The target is acylphosphatase from Enterococcus dongliensis: MKMHFNITGRVQGVGFRYTTYQLAVEIGVTGTVKNEADGSVTIEAVGTSEQIEQFLTRLKNPQNPFAKVKHIEQYEDPTIKDFDKFSVVY

The starting binder is a 120-residue nanobody: QVQLVETGGGLVQAGGSLRLSCAASGNVSRILNMGWFRQAPGKQRELVAAIDIFGDIAYADSVKGRFTISRDNTKGSVYLQMNSLKPEDTAVYYCAALVSLEGGKTVTYWGRGTQVTVSS

The site spans the target's loops at Q12 to G15 and Q63 to F66, helix residues including R17, Y18, Q22 and R58, and strand residues such as R10 and N35. The nanobody meets it with all three binding loops (CDR1 to CDR3) and part of its framework. Numbering is sequential along each chain, rather than following an antibody scheme.

All structures here are computed, so every effect on binding is a prediction, not a measurement. Each variant mutates the reference, the best nanobody so far.

## Variant 1: positions 97 and 104

Do A to K at position 97 and G to S at position 104 weaken binding?

Result: No, predicted binding looks unaffected. Both CDR3 residues stay peripheral, 97 grazing the target's F66 and 104 its Q22 and E26. The binder's I53 and F54 gain packing against target Y18, but the reference stays.

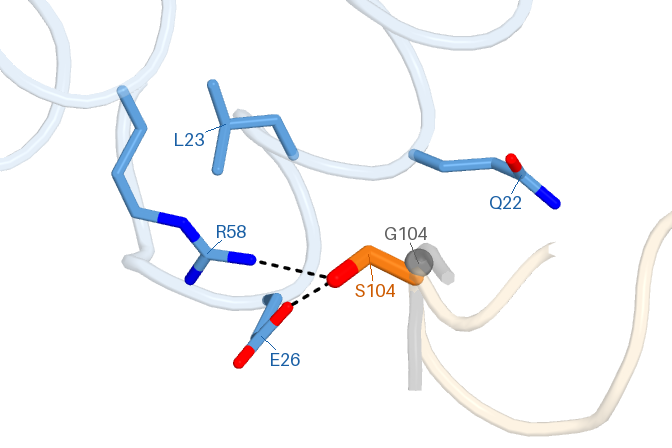
G to S at position 104 near target Q22, L23, E26 and R58, with the old side chain gray, the new one orange and the target's residues blue. These views use one predicted model apiece and draw its polar contacts as dashes; the text follows the consensus of the predictions, so the two can differ.

## Variant 2: position 35

Is G to L at position 35 a downgrade from the reference?

Result: Yes, a large predicted downgrade. The CDR1 glycine only brushes the target's F66. Leucine packs against it, but the binder's N33 and L47 lose that ring, and its F37 loses target P65. The added bulk probably disrupts an already close fit.

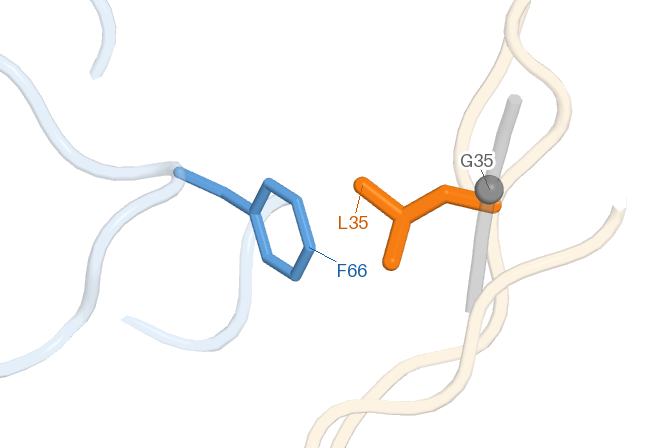
G to L at position 35, beside target F66.

## Variant 3: positions 33 and 100

Suppose we change N to E at position 33 and S to P at position 100. Is this a poorer binder?

Result: Yes, a much poorer one in the prediction, with no reliable bound arrangement. In the reference, CDR1's N33 lies against the target's V14 and F66, while CDR3's S100 skims its Y18 and Q22. A charge beside hydrophobic residues or a proline restricting the loop could be responsible.

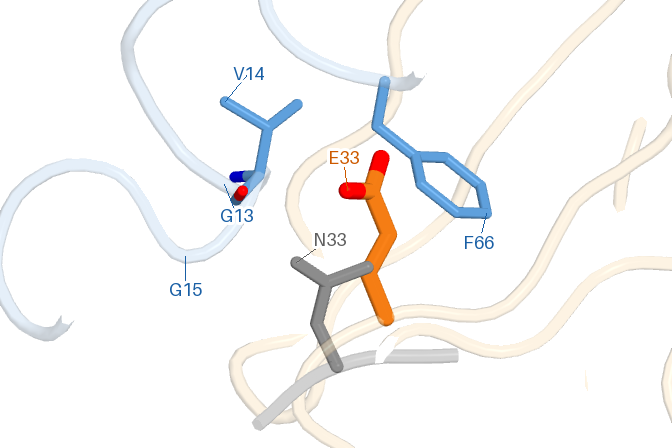
N to E at position 33, with target G13, V14, G15 and F66.

## Variant 4: position 57

Does the nanobody bind better with I to L at position 57?

Result: No, predicted binding is about the same. Isoleucine at this CDR2 position grazes the target's G13, and leucine grazes Q12 too. Swapping similar side chains at the rim seems to matter little.

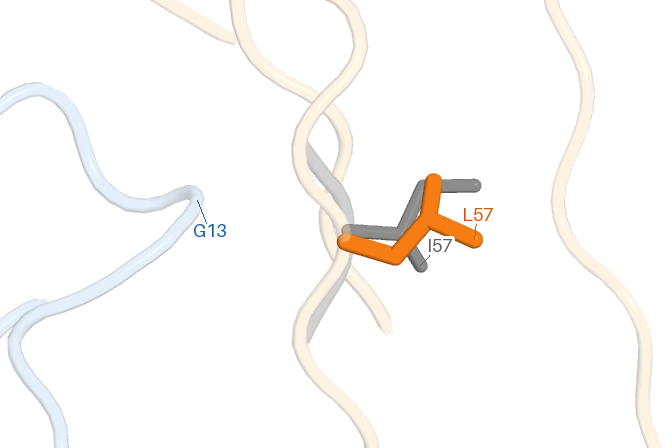
I to L at position 57, near target G13.

## Variant 5: positions 33 and 56

Would you expect N to R at position 33 and D to N at position 56 to help engagement?

Result: No, they should hinder it severely, and no convincing complex emerges. Arginine may be too large for N33's spot against the target's V14 and F66. In CDR2, D56 forms a salt bridge with target R17 and a hydrogen bond with target N35, and asparagine lacks the charge for that bridge. Either change could be costly.

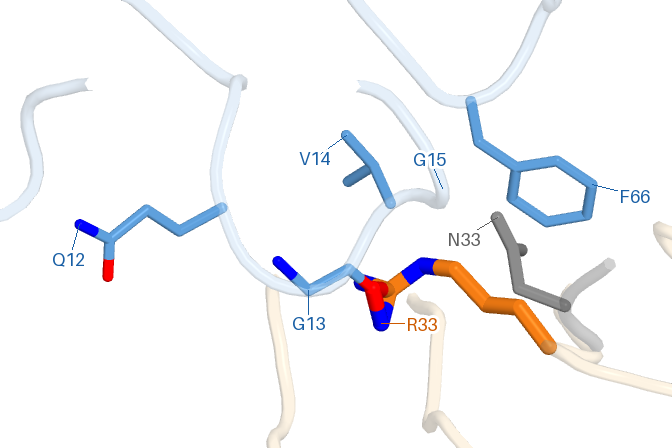
N to R at position 33, with target Q12, G13, V14, G15 and F66.

## Variant 6: positions 33 and 98

Do N to A at position 33 and L to G at position 98 weaken binding?

Result: Yes, they are predicted to. Alanine keeps the packing on the target's V14 and F66. In CDR3, leucine rests against target N64 and F66, whereas glycine hardly reaches F66. That lost packing is a plausible cause, though the mutations are not separated.

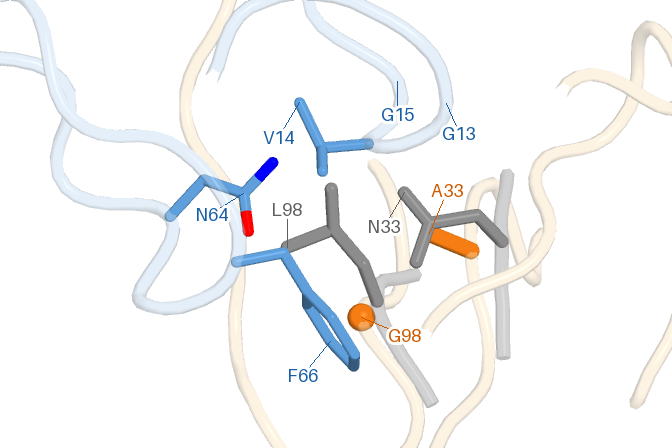
N to A at position 33 and L to G at position 98, with target G13, V14, G15, N64 and F66.

## Variant 7: positions 32 and 57

Is the variant with L to I at position 32 and I to T at position 57 a downgrade?

Result: No, a predicted upgrade, and it becomes the reference. CDR1's residue 32 still packs against the target's Y18, and residue 57 stays marginal. Nearby, the binder's I53 gains packing on Y18, its D52 forms a salt bridge with target R17, and its N33 trades target F66 for G15. The loops may settle better, but neither mutation can take the credit alone.

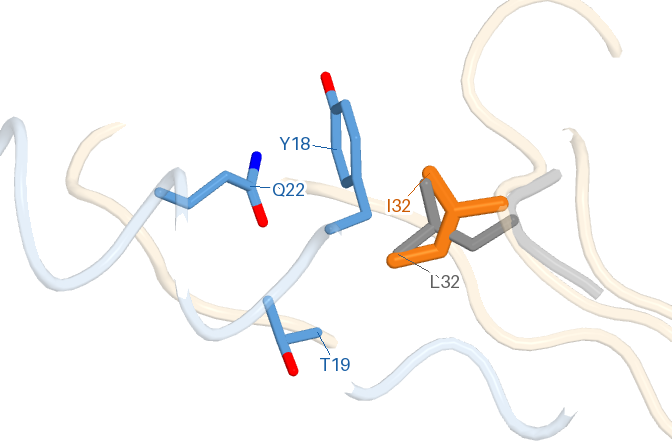
L to I at position 32, with target Y18, T19 and Q22.

## Variant 8: position 96

Suppose we change A to W at position 96. Does the binder become poorer?

Result: Yes, it is predicted to be far poorer, with no dependable placement on the target. This CDR3 alanine sits directly against the target's F66, which probably leaves no room for tryptophan.

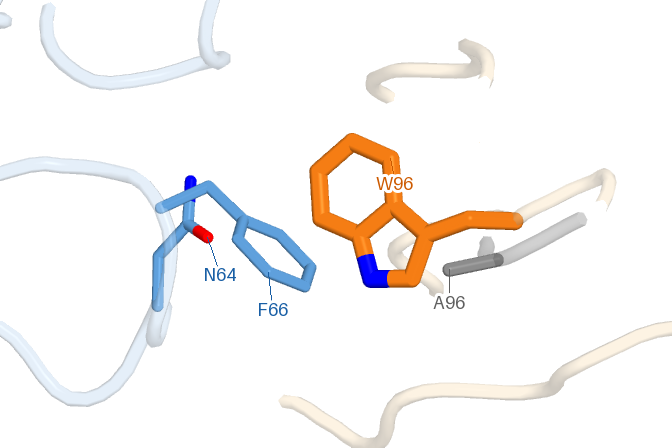
A to W at position 96, with target N64 and F66.

## Variant 9: position 98

Does the nanobody bind better with L to T at position 98?

Result: Yes, better in the prediction, and T98 joins the reference. Leucine packs against the target's N64 and F66. Threonine gives up F66 but adds a hydrogen bond to N64, suggesting that a small polar side chain suits this amide. The binder's N33 also bonds to N64 and regains F66, while letting go of target G15. The salt bridge from binder D52 is lost.

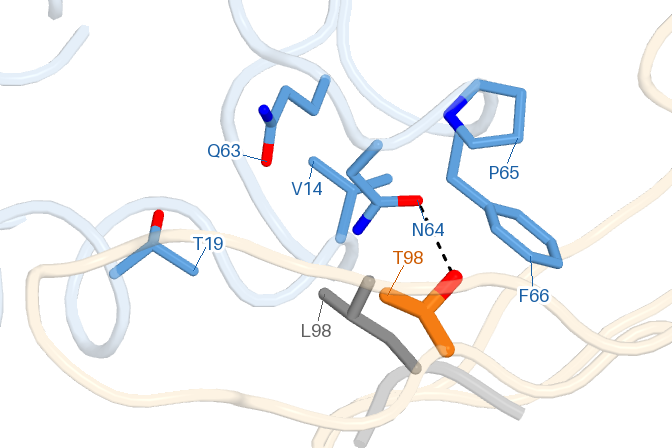
L to T at position 98, with target V14, T19, Q63, N64, P65 and F66.

## Variant 10: positions 33 and 98

Would you expect N to I at position 33 and T to L at position 98 to help engagement?

Result: No, they should hinder it greatly. Both new side chains pack against the target's F66, but neither can hydrogen-bond to its N64 as the old ones do. The binder's W110 also loses target P65. Undoing the previous gain likely explains part of the drop.

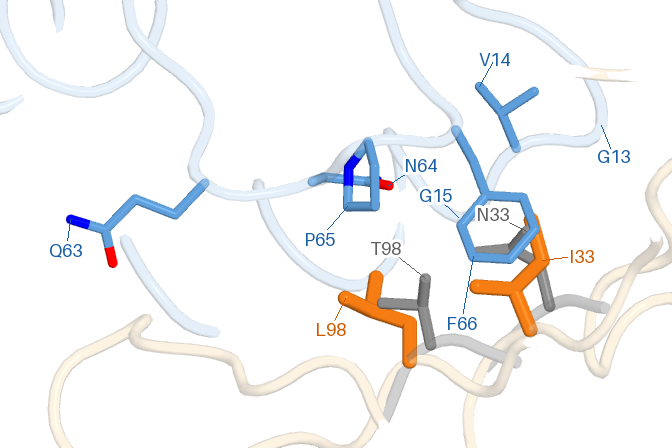
N to I at position 33 and T to L at position 98, with target G13 to G15 and Q63 to F66.

## Variant 11: position 100

Does S to R at position 100 weaken binding?

Result: Yes, according to the prediction. Serine packs against the target's Y18. Arginine adds a hydrogen bond to it and packing on target Q22, but the backbone of binder L101 loses its bond to Q22. The long side chain may displace the loop.

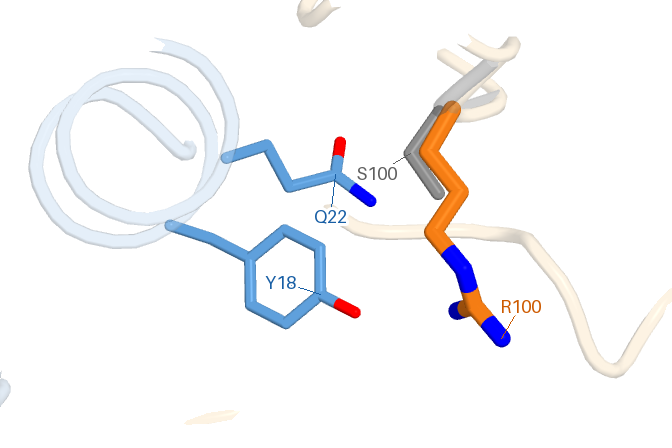
S to R at position 100, with target Y18 and Q22.

## Variant 12: positions 57 and 103

Are T to I at position 57 and G to N at position 103 a downgrade?

Result: No, essentially a lateral move in predicted binding, so the reference stays. Residue 57 remains peripheral. In CDR3, N103 adds packing on the target's E26 and keeps the backbone hydrogen bond to its R58, which needs no particular side chain.

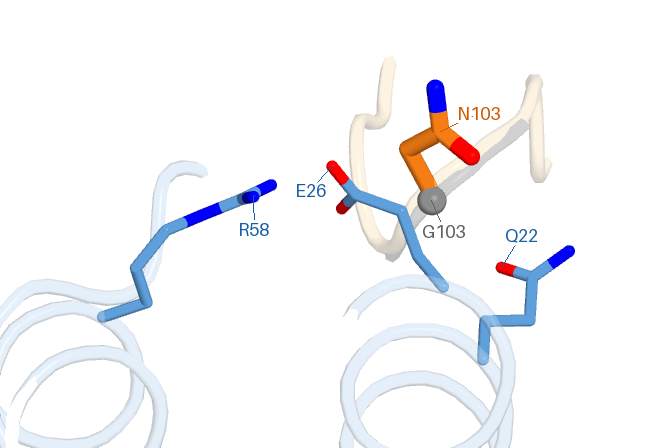
G to N at position 103, with target Q22, E26 and R58.

## Variant 13: positions 105 and 108

Suppose we change K to R at position 105 and T to K at position 108. Is the binder poorer?

Result: Yes, far poorer in the model. Both lie in CDR3, where 105 still only skims the target's Q63 and 108 still packs against its P65. However, binder W110 loses P65 and binder N33 loses its bond to target N64. The longer lysine may unsettle this region, though it is not tested alone.

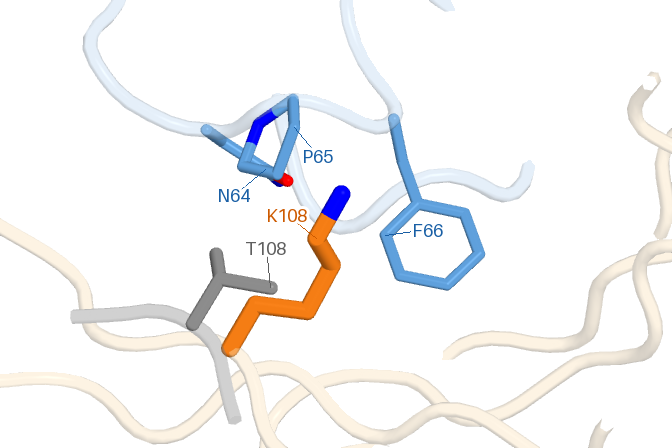
T to K at position 108, with target N64, P65 and F66.

## Variant 14: positions 28 and 104

Does the nanobody bind better with V to I at position 28 and G to S at position 104?

Result: No, predicted binding is about the same, and neither is kept. CDR1's residue 28 has no lasting target contact either way. Where glycine only brushes the target, S104 hydrogen-bonds to its E26 and the backbone of its Q22 and L23. The contacts do not explain why this brings no gain.

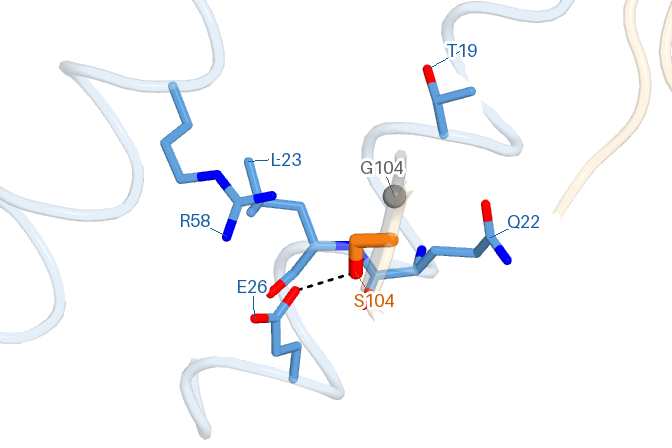
G to S at position 104, with target T19, Q22, L23, E26 and R58.

## Variant 15: position 96

Would you expect A to I at position 96 to help engagement?

Result: No, it should hinder it badly. Isoleucine packs against the target's F66 as alanine does, but binder W110 loses target P65. As with tryptophan, the space seems too tight.

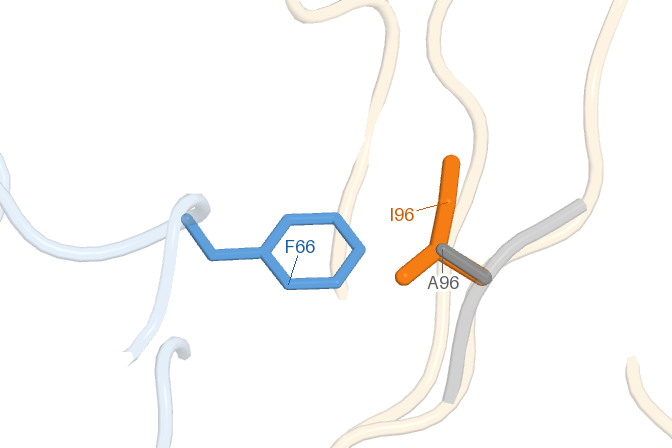
A to I at position 96, beside target F66.

## Variant 16: position 100

Does S to A at position 100 weaken binding?

Result: No, predicted binding looks unaffected, and the reference keeps serine. Both side chains pack against the target's Y18. Given the arginine result, small size seems to matter more than the hydroxyl.

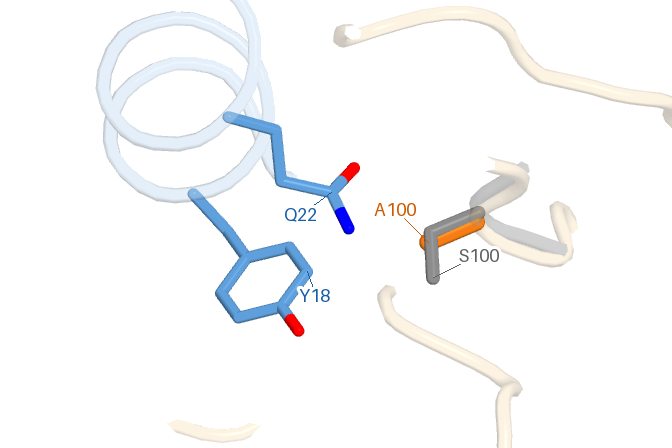
S to A at position 100, with target Y18 and Q22.

## Variant 17: position 56

Is D to H at position 56 a downgrade?

Result: Yes, a predicted downgrade. Histidine hydrogen-bonds to the target's R17, but loses aspartate's salt bridge and its bond to target N35. A negative charge appears to suit this spot better.

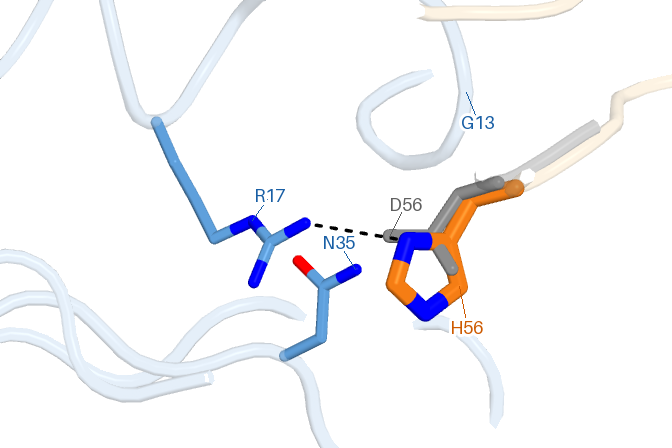
D to H at position 56, with target G13, R17 and N35.

## What this target wants

The best design is variant 9, predicted to bind better than the start through a confidently modelled interface. It carries L to I at position 32, I to T at position 57 and L to T at position 98.

Its sequence is: QVQLVETGGGLVQAGGSLRLSCAASGNVSRIINMGWFRQAPGKQRELVAAIDIFGDTAYADSVKGRFTISRDNTKGSVYLQMNSLKPEDTAVYYCAATVSLEGGKTVTYWGRGTQVTVSS

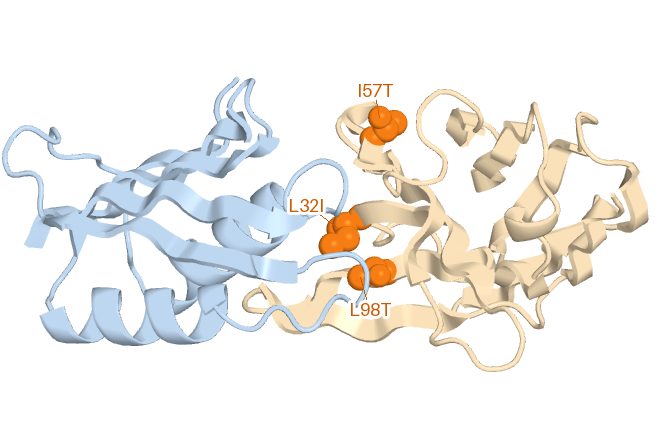
The final complex, with the target pale blue, the binder pale orange and side chains that differ from the start as orange spheres.

The predictions favor a close hydrophobic fit around the target's P65 and F66, supplied by the binder's F37, L47, A50, A96, T108 and W110, with G35 and A96 kept small. Beside this patch, they favor the compact polar N33 and T98, which hydrogen-bond to target N64. Every variant replacing N33 fares worse, though always alongside another mutation.

Toward the target's R17 and N35, the models favor aspartate at binder position 56. Target Y18 takes packing from the binder's I32, I53 and a small residue at 100, while the CDR3 backbone bonds to target Q22, R58 and Q63. Binder positions 28, 57, 97, 103 and 104 seem tolerant of the changes tried.

The predictions argue against bulk near the target's F66, against stripping its N64 or R17 of their polar partners, and against adding a contact at the cost of established ones nearby.